# Nanobody substitutions against a ParB/Sulfiredoxin domain

The target is a bacterial ParB/Sulfiredoxin domain-containing protein.

Target sequence: MRKQYHFRQVGEDTYIWDVHYLVELSRDFPIEEVLLSDIQELNEAYWFPDTHPTTQQMIEHFQLIQQADLSYPIILSADGRVMDGMHRVAKAKLLDHLTIKAVRFEITPPANFINIDEDDLDYAD

Starting nanobody, numbered sequentially along the chain: EVQLVESGGGLVQPGRSLTLSCAASGFKSDIRVMGWYRQAPGKQRELVAAISSGGTKYADSVKGRFTISRDNAKNSIYLQMNSLRPEDTALYYCAKIRSYRGLKIDLNKVNYWGQGTQVTVSS

Co-folded model of the target and the binder:
Amino acid sequence: MRKQYHFRQVGEDTYIWDVHYLVELSRDFPIEEVLLSDIQELNEAYWFPDTHPTTQQMIEHFQLIQQADLSYPIILSADGRVMDGMHRVAKAKLLDHLTIKAVRFEITPPANFINIDEDDLDYAD
Amino acid sequence: EVQLVESGGGLVQPGRSLTLSCAASGFKSDIRVMGWYRQAPGKQRELVAAISSGGTKYADSVKGRFTISRDNAKNSIYLQMNSLRPEDTALYYCAKIRSYRGLKIDLNKVNYWGQGTQVTVSS
């Protein structure tokens, strides 16, 4: 099973979090219902910010959305941004849900890495 | 160790063509974004062309004359340079451009450079 990373551009720097670490840190957080209308990423070019996706790329994401398990909460940063679970957000939206299960950091944890080349990140389980 | 190795530079007359090659080795996976940059004497290094799965980008000064292409099986990129002009004289560098899934690409941020190959266009 492949490791996942969350990336965020902060000024000139790219901050990088290990998603497995975020899951572990948030394990015992209370699960809350968050309005989908508050999830800003639904109105952003989240997966394809620089390109038009191919039909095959769209199909791959549709399959992931279809397979998403809404019993697992998404992970939100302190400012309410999605750190993990965007396919679950998309699924909840397709099902016309009002809310989605989420855990939210009171303080966004420090990034595990800053500006490390994506090829240098460990993607093997 | 990661390496980018350029080849194909040389001295040519104006109007002629050259093909530059860049072989990438030592990377764990397919490189997401690669490109060609050049530096003429006394000038800053500038983008010539970049390529990713989402397409290509060219400097205005080379559009219609230069073509970037990629062979993912060989982890290599190429620059076909047609209708060469004296102002194309420069040291040409292969680059792996910084990229992260889900973020826009900033072509000013390069993580790995090759050593460069000289292209000289003169009569």
């Amino acid at each position: 099973m492949r490791k996942q990373y969350h990336f965020r551009q902060v000024g000139e720097d790219t901050y990088i979090w290990d998603v497995h670490y975020l899951v572990e840190l948030s394990r015992d957080f209370p699960i809350e219902e968050v309005l989908l209308s508050d999830i800003q990423e639904l109105n952003e070019a989240y997966w394809f910010p620089d390109t038009h996706p191919t039909t095959q790329q769209m199909i791959e994401h549709f399959q992931l959305i279809q397979q998403a398990d809404l019993s697992y909460p998404i992970i939100l940063s302190a400012d309410g941004r999605v750190m993990d679970g965007m396919h679950r957000v998309a699924k909840a939206k397709l099902l016309d849900h009002l809310t989605i299960k989420a855990v939210r950091f009171e303080i966004t944890p420090p990034a595990n890495f800053i500006n490390i080349d994506e090829d240098d990140l460990d993607y093997a389980d | 160790e990661v390496q980018l190795v350029e080849s194909g530079g040389g001295l040519v007359q104006p109007g002629r063509s050259l093909t530059l090659s860049c072989a990438a080795s030592g990377f764990k996976s397919d490189i997401r974004v690669m490109g060609w940059y050049r530096q003429a004497p006394g000038k800053q290094r500038e983008l010539v062309a970049a390529i990713s799965s989402g397409g290509t980008k060219y400097a205005d000064s080379v559009k219609g004359r230069f073509t970037i292409s990629r062979d993912n099986a060989k982890n290599s990129i190429y620059l076909q340079m047609n209708s060469l002009r004296p102002e194309d004289t420069a040291l040409y560098y292969c680059a792996k451009i910084r990229s992260y899934r889900g973020l826009k690409i900033d072509l000013n941020k390069v993580n790995y450079w090759g050593q460069g190959t000289q292209v000289t266009v003169s009569s």

All structures and binding outcomes here are computed rather than measured.

## CDR3 and its neighbours on the target

Following K to E at position 109 and Y to R at position 112, how does the binder compare with the starting design, our first reference?

Result: It is predicted to bind worse. In the reference, binder K109 forms a salt bridge with target E12, while binder Y112 rests against target D117 and hydrogen-bonds to D120. The mutant cannot be placed reliably, but a glutamate facing E12 would plausibly turn attraction into repulsion. Neither substitution is kept.

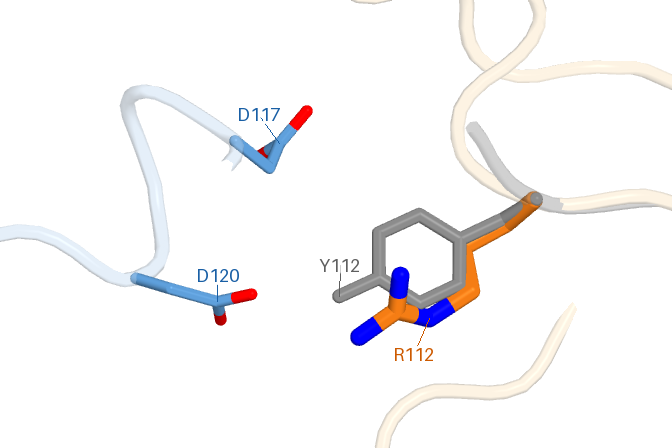
Y to R at position 112, overlaid on the reference pose near target D117 and D120, with the old side chain gray, the new one orange and target residues blue. Dashes in these pictures mark polar contacts in a single prediction; some don't hold up in repeat predictions, and the text doesn't count them.

Would one expect weaker binding from L to I at position 103 together with Y to R at position 112?

Result: No, better binding is expected. Binder I103 keeps leucine's contacts with target F7 and R8 and adds Q9, while binder I105 gains packing against target D50. The new arginine gives up tyrosine's contacts and finds no steady partner. Isoleucine may fit the target strand better, though its effect is not isolated. This mutant becomes the reference.

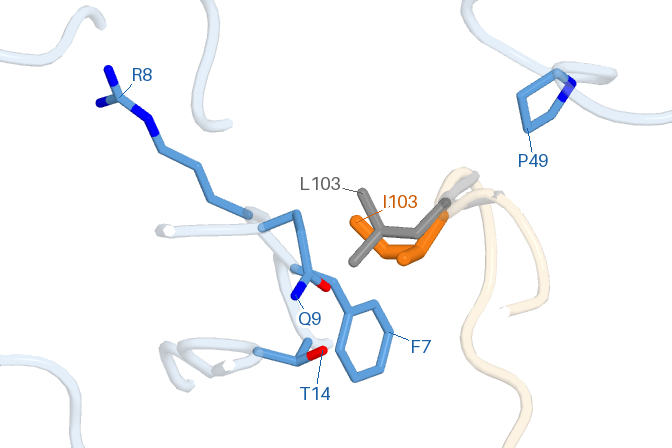
L to I at position 103, with target F7, R8, Q9, T14 and P49.

True or false: K to Y at position 96 plus I to N at position 105 would favor binding.

Result: False; predicted binding is far worse. Binder K96 pairs with target D117 and D119, and binder I105 meets target D50 through packing and a backbone hydrogen bond. The mutant has no dependable pose, so lost charge, lost packing or both could be responsible. The reference stands.

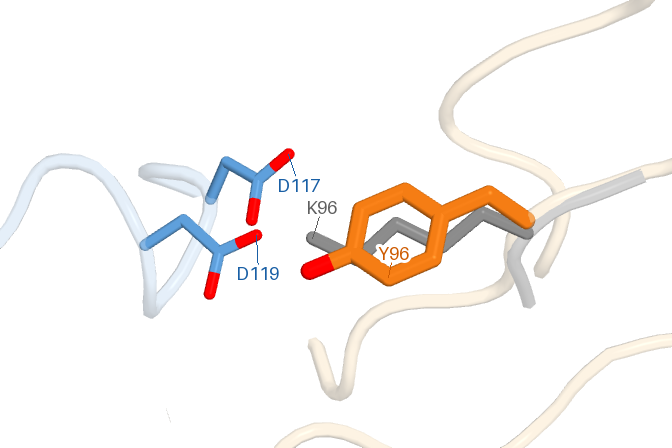
K to Y at position 96, overlaid on the reference pose beside target D117 and D119.

After S to I at position 99, how does the binder compare with the reference?

Result: It is predicted to bind far worse. Binder S99 only grazes target E118, and the mutant's placement is uncertain, so contacts explain little. A bulky, branched side chain may be hard to accommodate beside this acidic stretch. Serine stays.

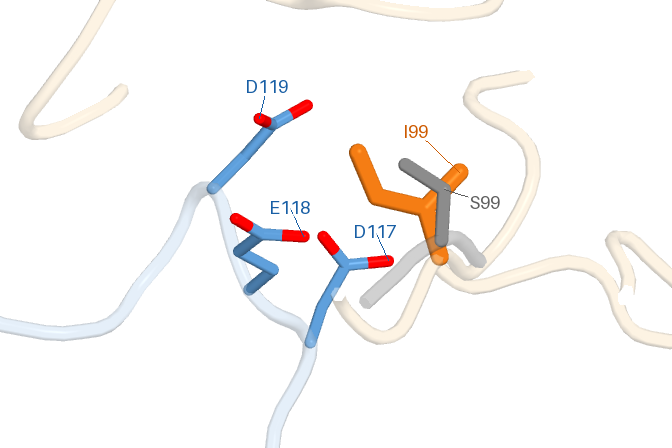
S to I at position 99, with target D117, E118 and D119.

## Across the CDR loops

Should a mutant with G to S at position 54 and I to K at position 103 bind less well than the reference?

Result: Yes, much weaker binding is expected. Binder G54, in CDR2, hardly reaches target T51, whereas binder I103 lies against target F7, R8 and Q9. No reliable pose emerges. Lysine could be a poor match for both the oily F7 and the positive R8, although the serine may contribute too. Both substitutions are dropped.

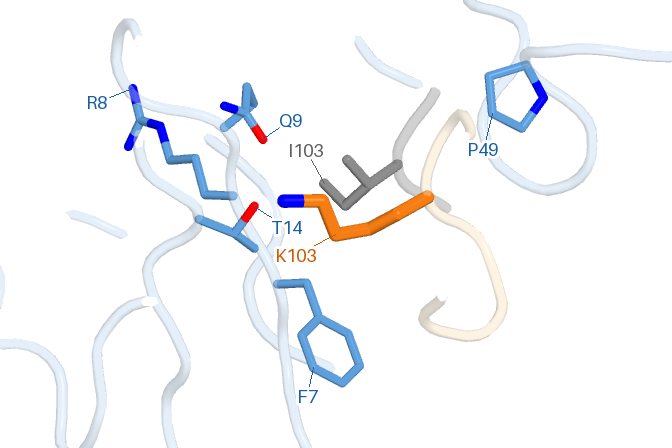
I to K at position 103, overlaid on the reference pose near target F7, R8 and Q9.

True or false: S to T at position 29 with R to K at position 101 would improve binding.

Result: False; predicted binding is about the same. In CDR1, threonine preserves serine's hydrogen bond to target D119 and adds one through its backbone. Binder residue 101 remains peripheral, brushing target F7 and E118 in place of Y5 and F7. Binder F27 and R112 gain contacts with target D119 and D120 respectively, without evident benefit. The reference is unchanged.

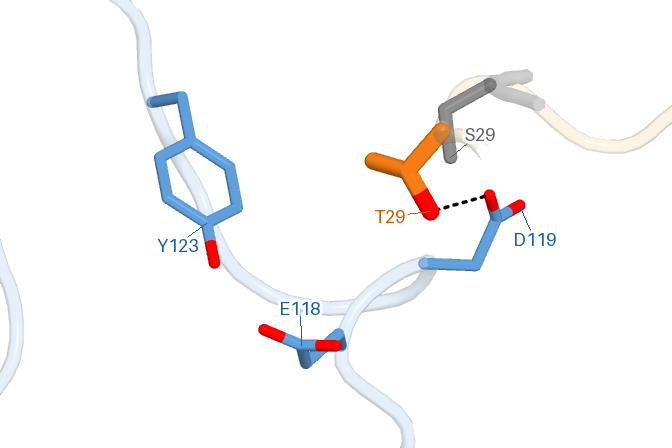
S to T at position 29, with target E118, D119 and Y123.

How does binding compare with the reference after G to Y at position 54?

Result: It is predicted to be better. Where glycine scarcely meets target T51, tyrosine packs against F48, T51 and Q57, its ring offering surface that glycine lacks. Target E118 also changes partners, losing binder R32 and gaining K96, S99 and N111, so the benefit may not be wholly local. Y54 is carried forward.

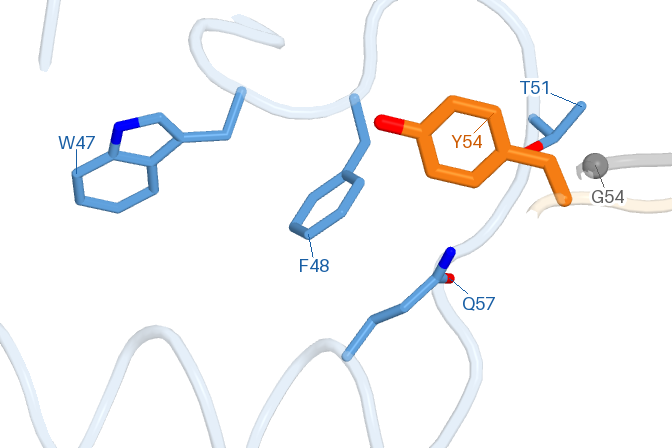
G to Y at position 54, with target W47, F48, T51 and Q57.

Would one anticipate weaker binding from S to T at position 99?

Result: Yes, weaker binding is predicted. Threonine keeps a backbone hydrogen bond to target E118 and adds one to D117, while E118 trades binder K96 and N111 for R32. These contacts do not clearly explain the loss. Threonine and isoleucine both branch close to the backbone, a shape this position may tolerate poorly. The reference keeps serine.

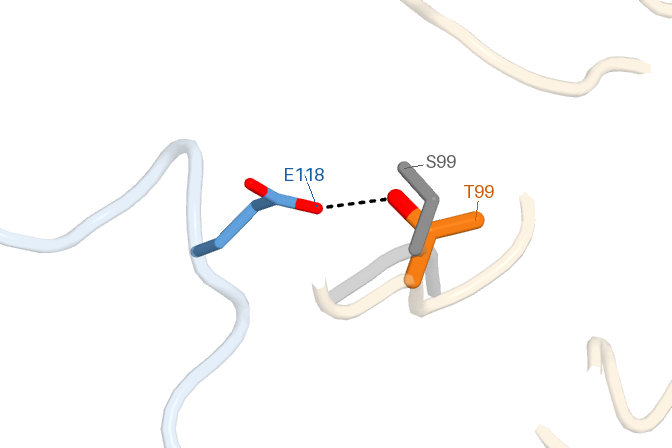
S to T at position 99, beside target E118.

## The target's aromatic loop

True or false: G to Y at position 102 would favor binding.

Result: True, predicted binding improves. Glycine makes only glancing contact with target Y46, W47 and P49. Tyrosine settles against Y46, W47 and H61, and its ring probably suits these aromatic neighbours by covering their flat surfaces. Y102 joins the reference.

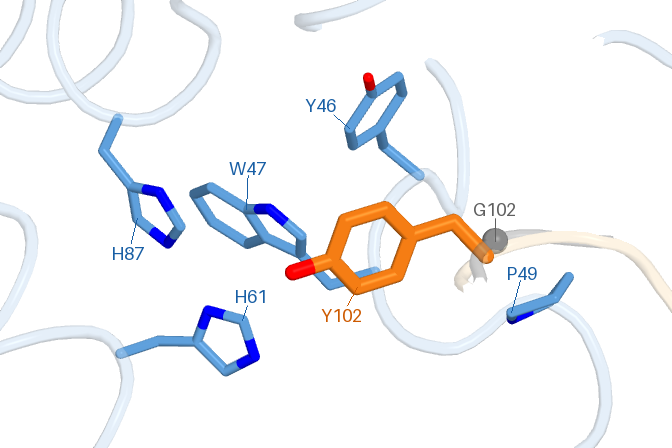
G to Y at position 102, with target Y46, W47, P49, H61 and H87.

Following Y to W at position 54, how does the binder fare against the reference?

Result: It is predicted to bind comparably. Despite its size, tryptophan retains only target T51 from tyrosine's partners, letting go of F48 and Q57. Binder R98 also loses its hydrogen bond to the backbone of target N115, and binder K104 its packing against target D50. None of this appears costly, and Y54 remains.

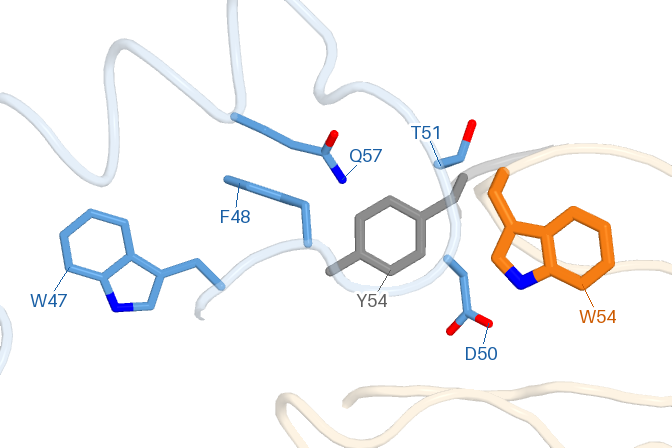
Y to W at position 54, with target W47, F48, D50, T51 and Q57.

Would one expect Y to T at position 54 to weaken binding?

Result: No, comparable binding is expected. Threonine likewise contacts only target T51, and the same binder R98 hydrogen bond disappears. Tyrosine, tryptophan and threonine all pack against T51, suggesting that reaching it matters more than having a ring. The reference keeps tyrosine.

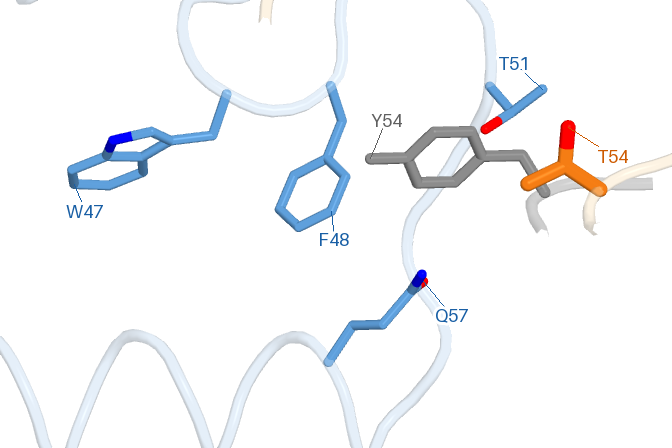
Y to T at position 54, with target W47, F48, T51 and Q57.

## Aromatic contacts and the target's acidic stretch

True or false: Y to F at position 102 combined with N to L at position 111 would strengthen binding.

Result: False; modelled binding is worse. Phenylalanine preserves the packing with target Y46, W47 and H61. Leucine still touches target D117 but cannot make asparagine's hydrogen bond to E118, which also swaps binder K96 for R32. Binder R98 shifts from target N115 to E12. An oily residue among acids is a plausible cause, though the missing tyrosine hydroxyl cannot be excluded. Neither substitution is retained.

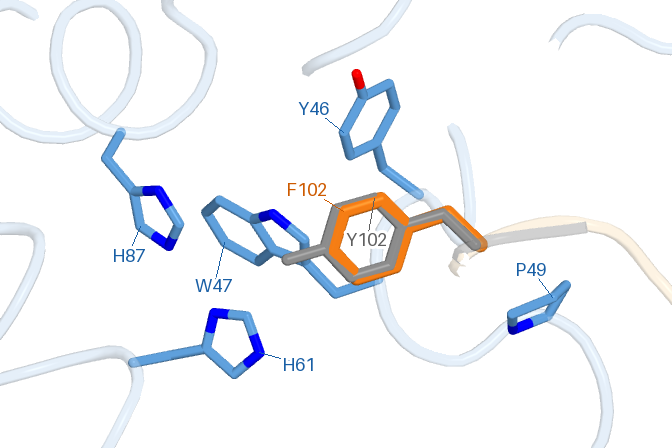
Y to F at position 102, with target Y46, W47, P49, H61 and H87.

With Y to H at position 100, how does the binder compare with the reference?

Result: It is predicted to bind worse. Binder Y100 nestles among target F7, T14, I16, N115, I116 and E118, hydrogen-bonding to the backbones of N115 and I116. Histidine loses the I16 and N115 contacts and the packing against I116, and neighbouring binder residues R98 and S99 lose hydrogen bonds. The smaller ring probably fills this site less completely. Tyrosine stays.

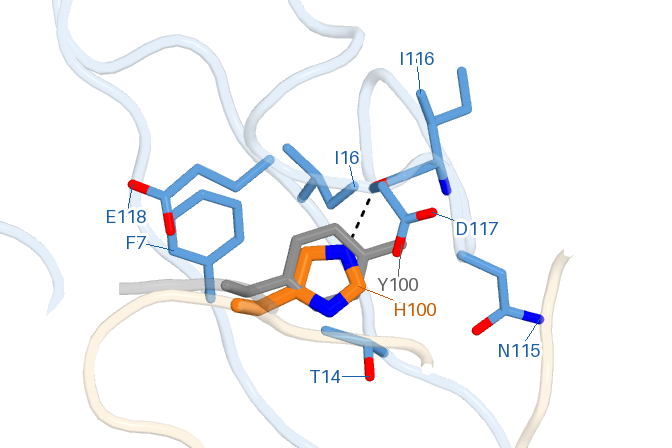
Y to H at position 100, with target F7, T14, I16 and N115 through E118.

Would N to S at position 111 together with R to Y at position 112 be expected to weaken binding?

Result: No, stronger binding is predicted. Serine stays against target D117 and hydrogen-bonds to it, whereas asparagine bonds to E118. Tyrosine replaces the salt bridges that arginine by now makes to target D117 and D120 with packing and a hydrogen bond at D120. Binder R32 takes over from K96 at target E118, and at target D119 binder S29 gains a hydrogen bond as K28 lets go. Close polar fit may matter more here than extra charge. Both substitutions enter the reference, with no way to divide the credit.

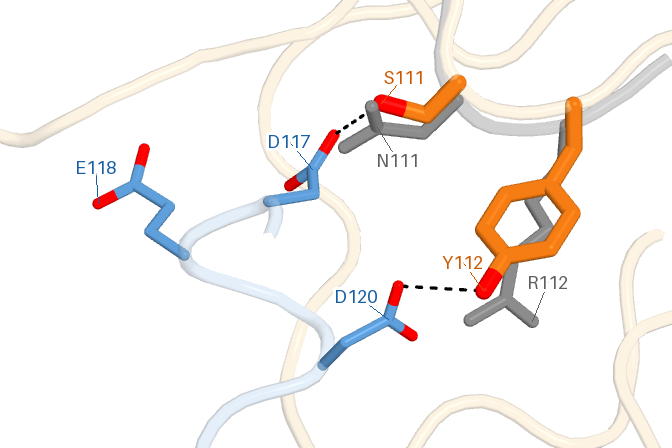
N to S at position 111 and R to Y at position 112, with target D117, E118 and D120.

True or false: R to P at position 101 plus Y to G at position 102 would favor binding.

Result: False; binding is predicted to weaken. Proline packs against target F7 and E118 but, lacking a backbone NH, loses arginine's hydrogen bond to E118. Glycine surrenders the packing with target Y46, W47 and H61. Binder R32 also parts from target D119, and binder S99 loses its backbone bond to target E118. The earlier gain from Y102 implicates glycine, though proline may add to the cost. The reference holds.

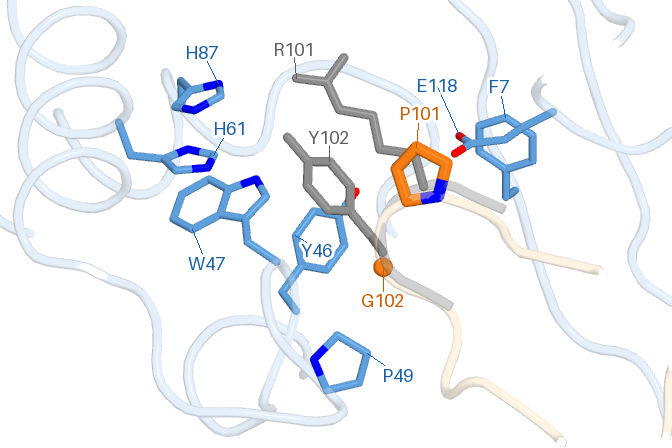
R to P at position 101 and Y to G at position 102, with target F7, Y46, W47, H61 and E118.

After S to K at position 29 and Y to L at position 102, how does the binder compare with the reference?

Result: It is predicted to bind far worse. Lysine lies against target D119 and Y123 but lacks serine's hydrogen bond to the D119 backbone. Leucine reaches target Y46 and W47 but misses H61. Again, binder R32 loses target D119 and binder S99 its backbone bond to target E118. Disturbing both regions at once may explain the large drop. Neither substitution is kept.

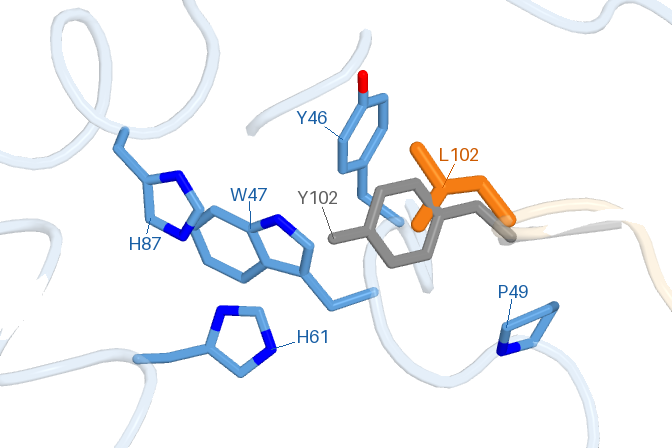
Y to L at position 102, with target Y46, W47, P49, H61 and H87.

## What this target wants from a binder

The best design overall carries Y54, Y102, I103 and S111, with position 112 back at its original tyrosine. It has a confidently modelled interface and is predicted to bind far better than the start.

Final sequence: EVQLVESGGGLVQPGRSLTLSCAASGFKSDIRVMGWYRQAPGKQRELVAAISSYGTKYADSVKGRFTISRDNAKNSIYLQMNSLRPEDTALYYCAKIRSYRYIKIDLNKVSYWGQGTQVTVSS

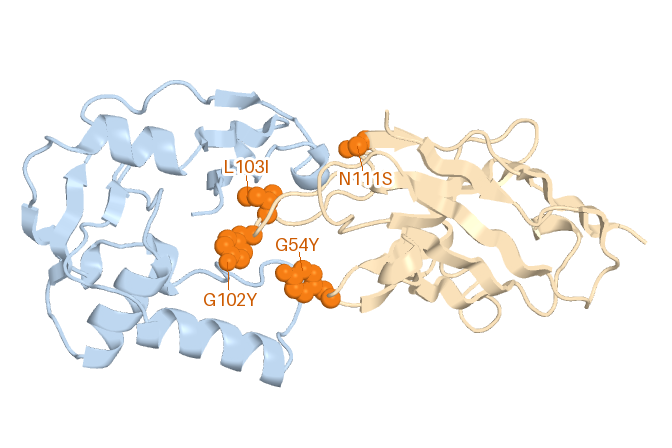
The whole final complex, with the target pale blue, the binder pale orange and side chains that differ from the start as orange spheres.

The predictions favor a CDR3 that does most of the packing: tyrosine at 100 against target F7, T14, N115 and I116, tyrosine at 102 against target Y46, W47 and H61, and a hydrophobic residue such as isoleucine at 103 along the target strand. Binder position 54 is more forgiving, with tyrosine, tryptophan and threonine all reaching target T51.

Along the target's acidic D117 to D120 stretch, they favor positive charges at binder R32 and K96, mixed with hydrogen-bonding serines at 29, 99 and 111 and tyrosine at 112. Binder K109 complements target E12.

They disfavor branched side chains at binder position 99, histidine at 100 and glycine at 102. Paired substitutions also argue, less firmly, against lysine at 29 or 103, leucine at 102 or 111, and losing the positive charge at 96 or 109.